# Designing a helical minibinder against CutA

An arginine stood out at this site on CutA, the periplasmic divalent cation tolerance protein from Sphingomonadales: a positive charge next to a glutamate on one helix. Nearby lay small hydrophobic side chains and the glycine-rich end of the chain.

Target sequence: MGRTCAGTARVSDNGAALIWCPFPDVESAKAAAQVLLEERLVACANIAPAMTSVFRYKDKVQSATEAGALFKTTGALLDAAIERLAALHPYDTPAISGWHADSAPQTTVGWLHDETVGGD

Starting binder: SNMSLKEVRNLRGRGFRKALRALRKLRKSGEITQDQQDRAIKAAFRIYRRVLAKVKKAFKKAKQQ

Predicted structure:
């Protein structure tokens, strides 16, 4: 393997991760967020109640008002949180995007780890 | 068994979430480091996806008979 990690650390190894997803309304976004939080797959969700979405559908550019949700989790949980969100989402093919944060304060990263992966 | 794919996905998801809770306990007790926990989370999820893909393939094959 030609990759080398000697003497460097990838930003995503133990860092923060983010997920953005539109929802048809605030209530559906809150319902999905509740499940993800209860399952400790995310640490929080920020919900924007109204945004204009512009998209192509059946070869025509259209628009709609949607809610937007930003979920925060750890890099290790990113893929699992996306999988669960897709299963919960009211749309058949929700436009879910996830990414690793390039940097975040250590206190933020610590808080994300503390609030995710359920403890008993 | 006559379990649907949805029921299998839910059952497999429970096991994955149980694994996450066990890893959190090990991390809090100091038995593993954060890096070890993160690697184990990724490995557990990879296993979950692999099993689910095999089940989905089996369901498609059964429907084609």

Nobody measured binding here; all structures and outcomes were computed predictions. Each variant was built on the best design so far, the parent. Target residues are marked "CutA" below, and all others belong to the two-helix binder.

## Around CutA Glu39, Glu83 and Arg84

The first edit was p.Gly13Trp, where the glycine on helix 1 had no steady target contact. Under this variant, the predicted interaction was strongly favoured, and it became the parent. Trp13 lay against CutA Leu41, Ala80 and Arg84 and hydrogen-bonded to CutA Glu39. An indole offers a broad nonpolar face and an NH donor, which probably suited this partly greasy, partly charged patch.

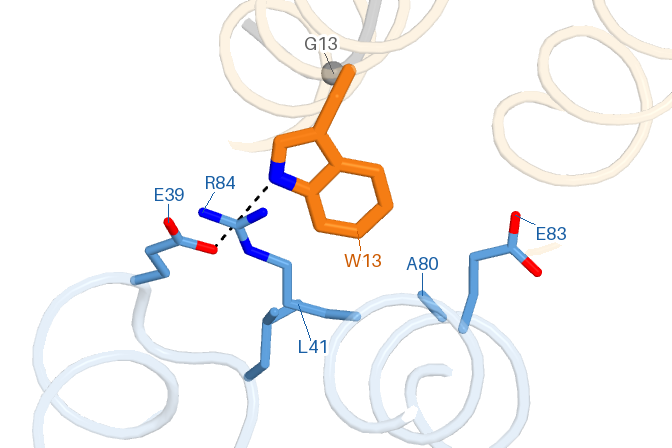
Close-up of p.Gly13Trp with CutA Glu39, Leu41, Ala80 and Arg84, showing the old residue in gray, the new in orange and the target in blue. These views use one predicted model apiece and draw its polar contacts as dashes; only those that persist from model to model count as bonds in the text.

Next, p.Tyr48Ile replaced a helix 2 ring that rested on CutA Glu83. The effect on predicted binding was severely detrimental. The binder could no longer be placed reliably, perhaps because a short, branched side chain could not reproduce the ring's reach.

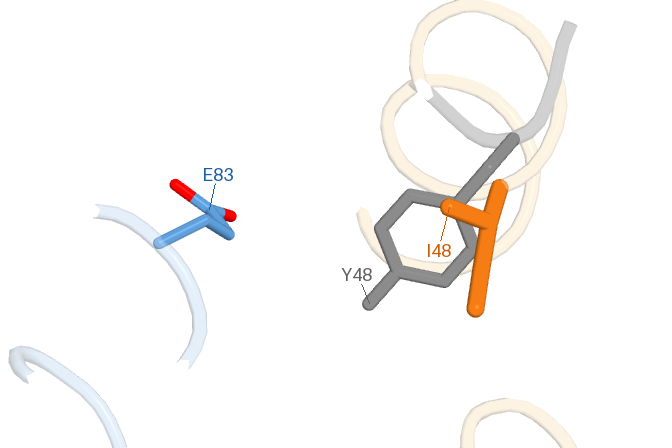
The p.Tyr48Ile edit beside CutA Glu83.

One variant combined p.Arg17Leu, p.Ala19Ser, p.Asp38Asn and p.Arg49Lys. Arg17 had touched CutA Glu39, Ala19 had no partner, and Arg49 grazed CutA Glu83. Asp38 met CutA Asp13 and Ala76 and hydrogen-bonded to CutA Asn14. Following these edits, predicted binding was enhanced, and all four were carried forward.

Leu17 added contact with CutA Leu41, Lys49 formed a salt bridge with CutA Glu83, and Ser19 stayed unengaged. Asn38 kept the aspartate's contacts without placing a negative charge beside CutA Asp13. Any of these changes might have helped, but none was isolated.

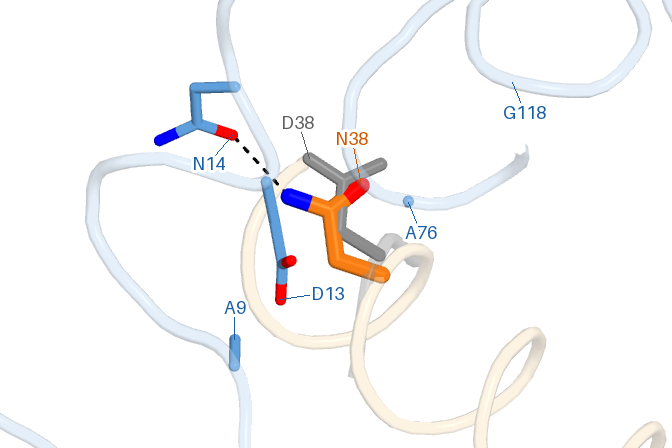
The p.Asp38Asn edit among CutA Asp13, Asn14 and Ala76.

Then came p.Leu11Glu, p.Ala43Val, p.Phe45Leu and p.Leu52Phe. Phe45 had covered CutA Asp79, Ala80 and Glu83, Leu52 skimmed that glutamate, and the other two had no partners. In modelled binding, this variant was far inferior to the parent. The binder shifted, and none of the new residues held a steady contact. Losing the ring at 45 plausibly contributed, though the accompanying edits could also have disturbed the helices.

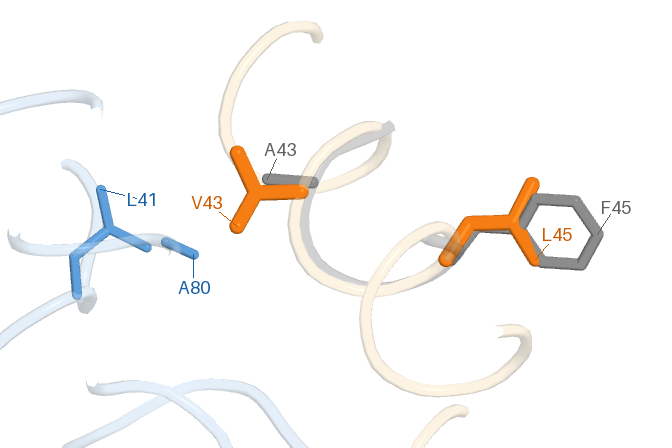
The p.Phe45Leu and p.Ala43Val edits near CutA Leu41 and Ala80, with the parent superimposed on the variant's pose.

Another variant carried p.Trp13Tyr, p.Leu17Arg, p.Gln37Asn and p.Arg39Met. Trp13 and Leu17 had shared CutA Glu39 and Leu41, Gln37 hydrogen-bonded to the backbone of CutA Val117 and Gly119, and Arg39 lay along CutA Thr8 and Ala9. The expected effect on affinity was very harmful.

Tyr13 still bonded to CutA Glu39 but missed CutA Leu41 and Ala80. Arg17 also left that leucine, and the shorter Asn37 lost the backbone bonds, while Met39 kept the arginine's contacts. Less nonpolar cover and weaker backbone pairing were both plausible causes.

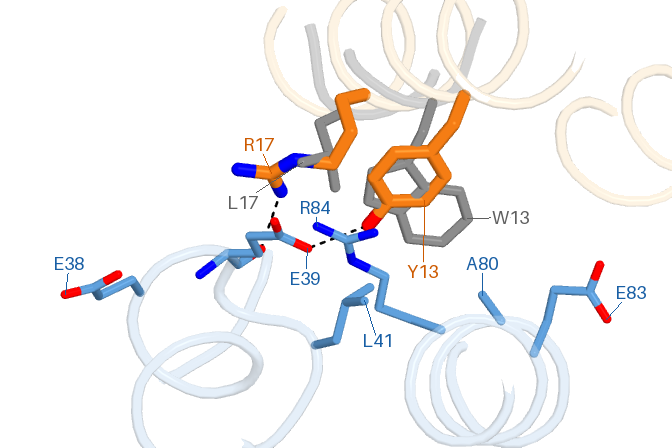
The p.Trp13Tyr and p.Leu17Arg edits with CutA Glu39, Leu41, Ala80 and Arg84.

## The two helices and CutA Asp79 to Glu83

The edit p.Ala22Leu enlarged a helix 1 residue with no target partner. Under this variant, the predicted interaction was essentially unaffected, and the parent stayed. Leu22 found no partner either, so its extra bulk presumably had nothing on CutA to cover.

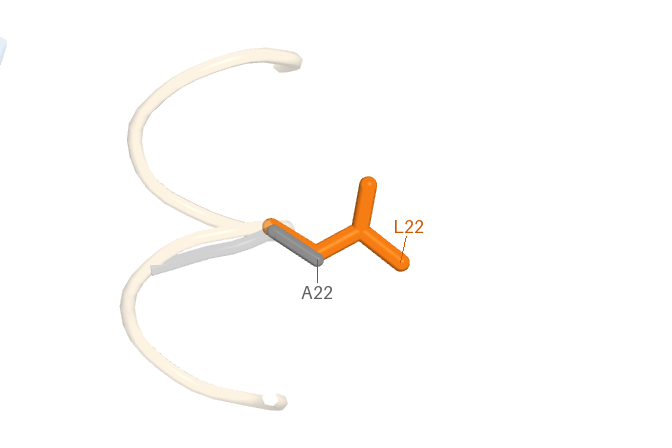
The p.Ala22Leu edit, with no target residue close enough to draw.

With p.Phe45Trp, the ring over CutA Asp79, Ala80 and Glu83 grew larger. The computed effect on binding was detrimental. Trp45 touched the same residues, but Trp13 lost CutA Ala80 and Tyr48 lost CutA Glu83. The larger ring seemed to unsettle its neighbours, so an unchanged set of partners did not guarantee an equally good fit.

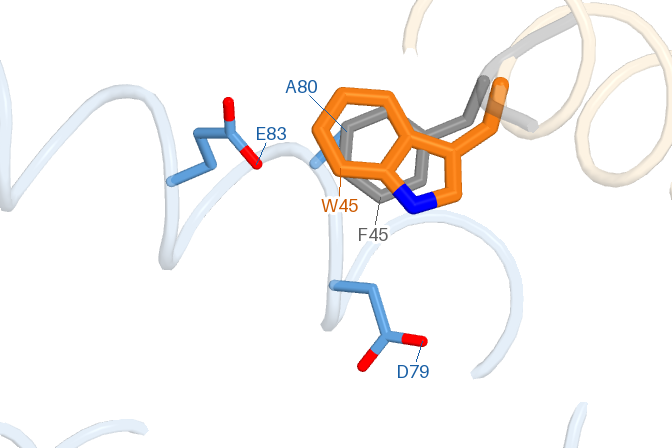
The p.Phe45Trp edit over CutA Asp79, Ala80 and Glu83.

## The CutA tail and the surface beside it

The edits p.Leu20Ala, p.Gln37Glu, p.Ile41Val and p.Val51Ala came together. Leu20 had touched CutA Val117, Gln37 bonded to the tail backbone, Ile41 sat on CutA Ala76 and Leu77, and Val51 had no partner. Following these edits, predicted binding was sharply reduced.

Ala20, Glu37 and Val41 only brushed the target, and Ala51 remained out of contact. Trimming the hydrophobic residues probably loosened the fit. A charged glutamate also lacks the amide NH2 that lets glutamine donate to backbone carbonyls.

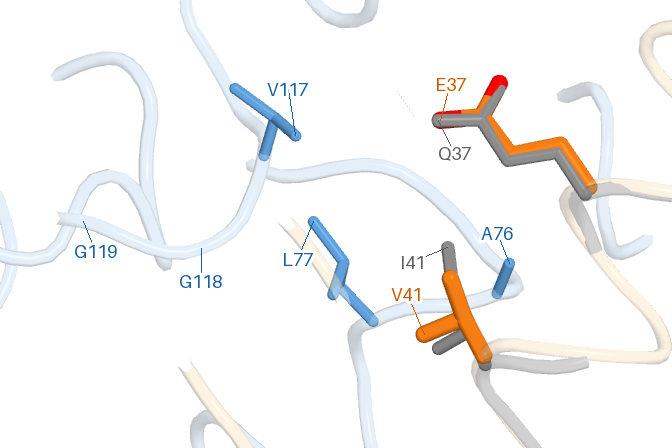
The p.Gln37Glu and p.Ile41Val edits near CutA Ala76, Leu77 and Val117 to Gly119.

Next were p.Arg24Leu, p.Arg39Leu, p.Phe45Tyr and p.Arg46Ile. Arg24 had hydrogen-bonded to the backbone of CutA Asp114 and Thr116, despite sitting near the positive CutA Arg40. Arg39 and Phe45 held the contacts described above, and Arg46 had none. For binding, the prediction put this variant far below the parent.

Leu24 kept only CutA Val117, and Gln34 and Gln37 lost bonds to the tail. Tyr45 gained a bond to the CutA Asp79 backbone, Leu39 added CutA Gly7, and Ile46 made only glancing contact. These gains apparently could not offset a loosened tail.

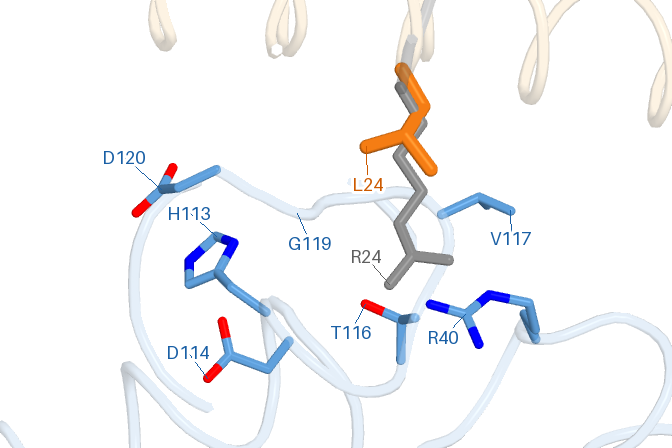
The p.Arg24Leu edit with CutA Arg40, Asp114, Thr116, Val117 and Asp120.

A further variant joined p.Phe16Tyr, p.Leu20Trp, p.Asp35Asn and p.Leu52Gln. Phe16 had rested on CutA Ala80 and Leu20 on CutA Val117, while Asp35 hydrogen-bonded to CutA Asn14 and Leu52 grazed CutA Glu83. The effect on predicted affinity was heavily unfavourable. No trustworthy arrangement of the complex emerged. Crowding at 16 or 20 was conceivable, but there were no reliable contacts to check it against.

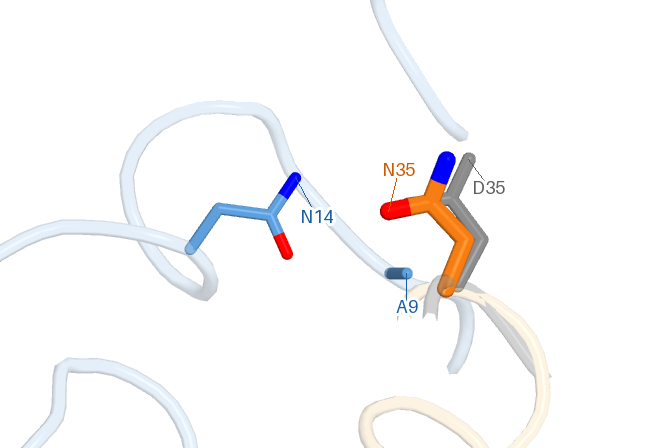
The p.Asp35Asn edit near CutA Ala9 and Asn14, with the variant overlaid on the parent's pose.

## Along helix 2

The edits p.Leu17Arg, p.Arg39Gln, p.Phe45Trp and p.Tyr48Leu changed residues that had touched, respectively, CutA Glu39 and Leu41, CutA Thr8 and Ala9, the CutA Ala80 patch, and CutA Glu83. Under this variant, the modelled interaction was strongly disfavoured.

Arg17 formed a salt bridge with CutA Glu39 but sat near CutA Arg84, which may have offset the attraction. Gln39 slid toward CutA Gly7, Leu48 lost contact, and Trp13 lost its hydrogen bond. Trp45 kept the phenylalanine's partners, though it had already been a predicted liability alone.

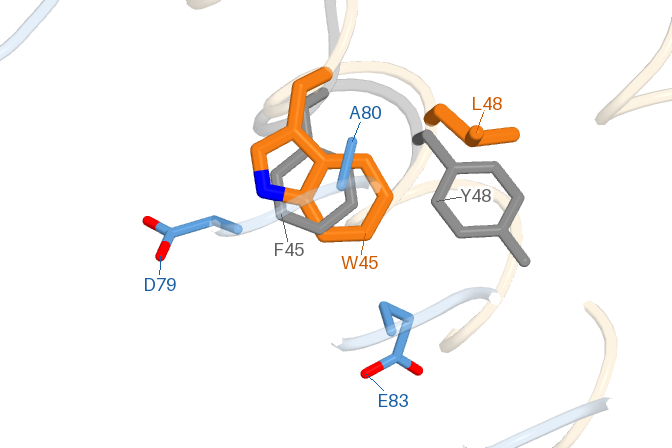
The p.Phe45Trp and p.Tyr48Leu edits with CutA Asp79, Ala80 and Glu83.

The edit p.Lys54Arg exchanged one positive residue for another at a position without target contact. Its effect on computed binding was roughly neutral, and it was not kept. Arg54 also stayed clear of CutA, as might be expected of a conservative swap outside the interface.

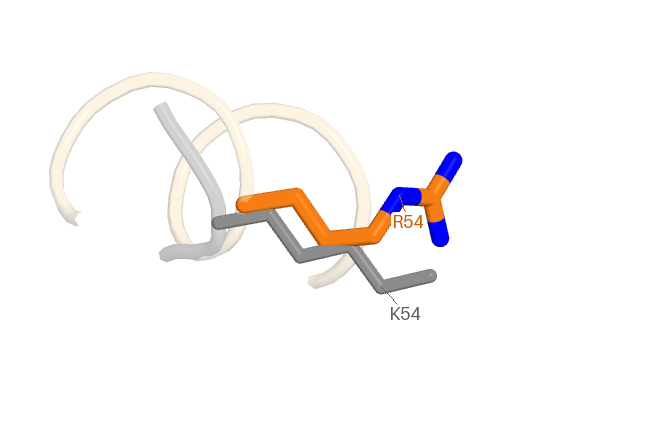
The p.Lys54Arg edit, with no target residue within drawing range.

With p.Phe45Ser, a small polar group replaced the ring on CutA Asp79, Ala80 and Glu83. Following this edit, predicted binding was reduced. Ser45 only skimmed CutA Ala80, Trp13 lost that alanine, and the Lys49 salt bridge disappeared. Together with the tryptophan result, this suggested that phenylalanine was about the size needed to fill the space and support its neighbours.

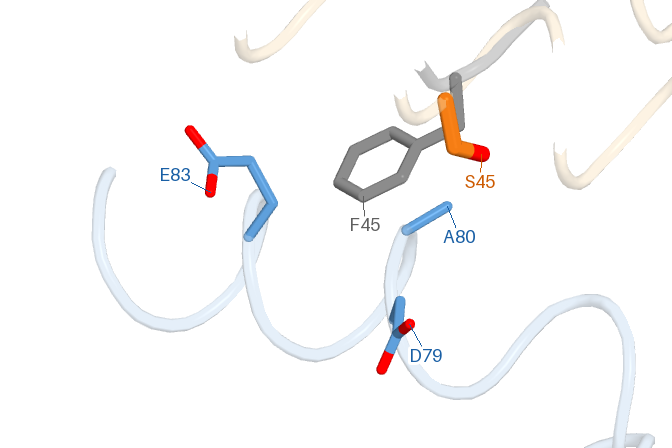
The p.Phe45Ser edit over CutA Asp79, Ala80 and Glu83.

## Both flanks of the site

One variant grouped p.Arg21Gln, p.Arg27Leu, p.Tyr48Phe and p.Lys49Glu. Both arginines had lightly touched the CutA tail, while Tyr48 and Lys49 met CutA Glu83, the lysine through a salt bridge. In predicted binding, it was about on par with the parent, which was retained.

Phe48 still rested on CutA Glu83, Leu27 brushed CutA Val117, and Gln21 and Glu49 had no steady partners. Unless the edits compensated for one another, both the tyrosine hydroxyl and the salt bridge were dispensable.

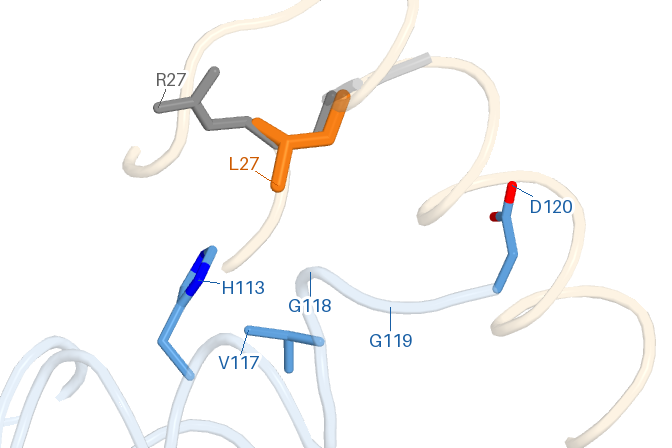
The p.Arg27Leu edit beside CutA His113 and Val117 to Asp120.

Then came p.Phe16Val, p.Arg27Lys, p.Gln37Arg and p.Phe45Tyr. Both phenylalanines had touched CutA Ala80, Arg27 grazed the tail, and Gln37 bonded to its backbone. The expected effect on affinity was severely negative. The binder's position became uncertain, leaving the cause unresolved, although a smaller residue at 16 and a longer, charged one at 37 were reasonable suspects.

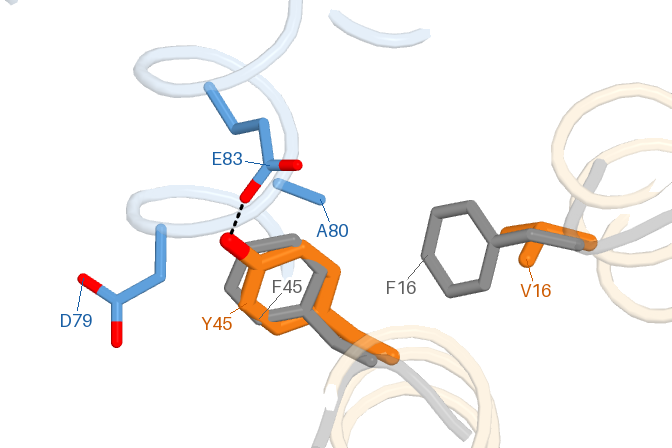
The p.Phe45Tyr and p.Phe16Val edits near CutA Asp79, Ala80 and Glu83.

Another set comprised p.Leu17Lys, p.Arg24Tyr, p.Arg27Tyr and p.Arg46Gln. Leu17 had touched CutA Glu39 and Leu41, Arg24 bonded to the CutA Asp114 and Thr116 backbone, Arg27 skimmed the tail, and Arg46 had no partner. Under this variant, the predicted interaction was markedly disfavoured.

The binder moved. Lys17 paired with CutA Glu39 but left CutA Leu41, Tyr24 bonded farther along at CutA Gly119 and Asp120, Tyr27 met CutA His113, and Gln46 stayed free. Gln34 and Gln37 lost backbone bonds, suggesting that the new contacts displaced a better arrangement.

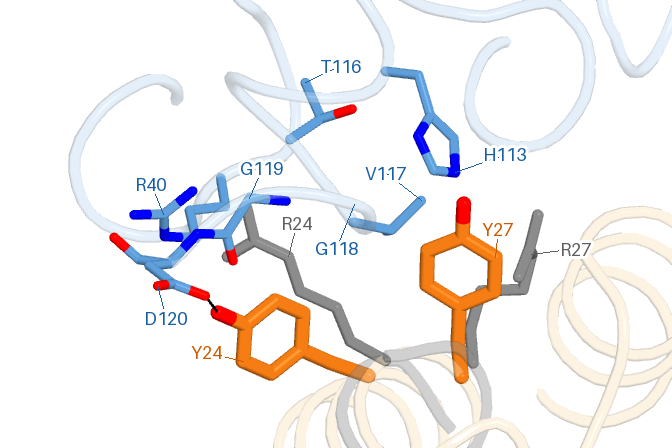
The p.Arg24Tyr and p.Arg27Tyr edits with CutA Arg40, His113 and Thr116 to Asp120.

## The outer surface and connecting loop

The edits p.Ser29Ala, p.Glu31Lys, p.Val55Ala and p.Lys63Ala all changed residues without steady target contact. Their effect on predicted binding was favourable, and all were kept. The new residues did not engage CutA either, so their contacts offered no explanation. Alanine's helix preference or the added positive charge might have played a part.

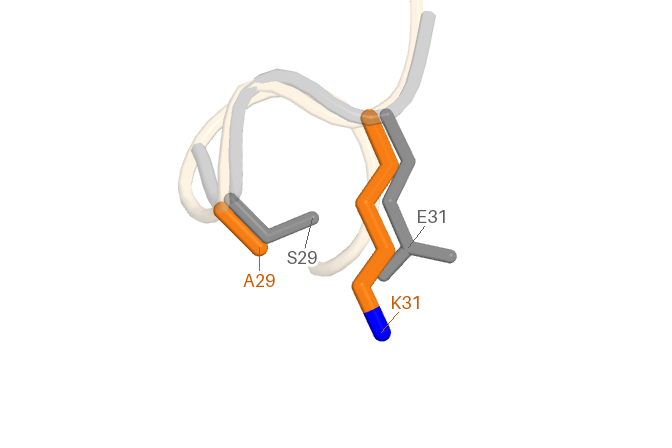
The p.Ser29Ala and p.Glu31Lys edits, with no target residue near enough to show.

## What the predictions favoured

That last variant was the best overall, with a confidently modelled interface and predicted binding far better than at the start. It carried p.Gly13Trp, p.Arg17Leu, p.Ala19Ser, p.Ser29Ala, p.Glu31Lys, p.Asp38Asn, p.Arg49Lys, p.Val55Ala and p.Lys63Ala.

Final binder: SNMSLKEVRNLRWRGFLKSLRALRKLRKAGKITQDQQNRAIKAAFRIYKRVLAKAKKAFKKAAQQ

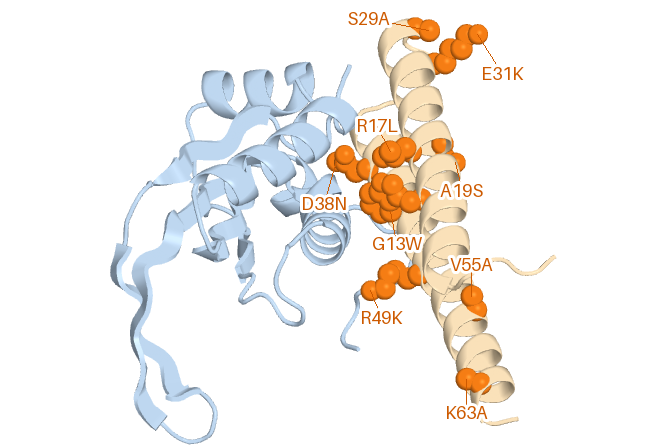
The final complex, with CutA in pale blue, the binder in pale orange and side chains differing from the start as orange spheres.

Single edits gave the clearest lessons. The predictions favoured tryptophan at 13 between CutA Glu39, Leu41 and Arg84, phenylalanine at 45 over CutA Ala80, and an aromatic ring at 48 against CutA Glu83.

Grouped edits pointed more tentatively to hydrophobic residues at 16, 17, 20 and 41, hydrogen-bond donors Arg24 and Gln37 for the CutA tail backbone, and neutral Asn38 beside CutA Asp13.

The predictions argued against shrinking or enlarging Phe45, putting an aliphatic residue at 48, or disturbing the tail's backbone bonds. Variants with a positive charge at 17 also fared poorly, even when it formed a salt bridge. Overall, they favoured well-fitted rings and backbone hydrogen bonds over additional charge pairs.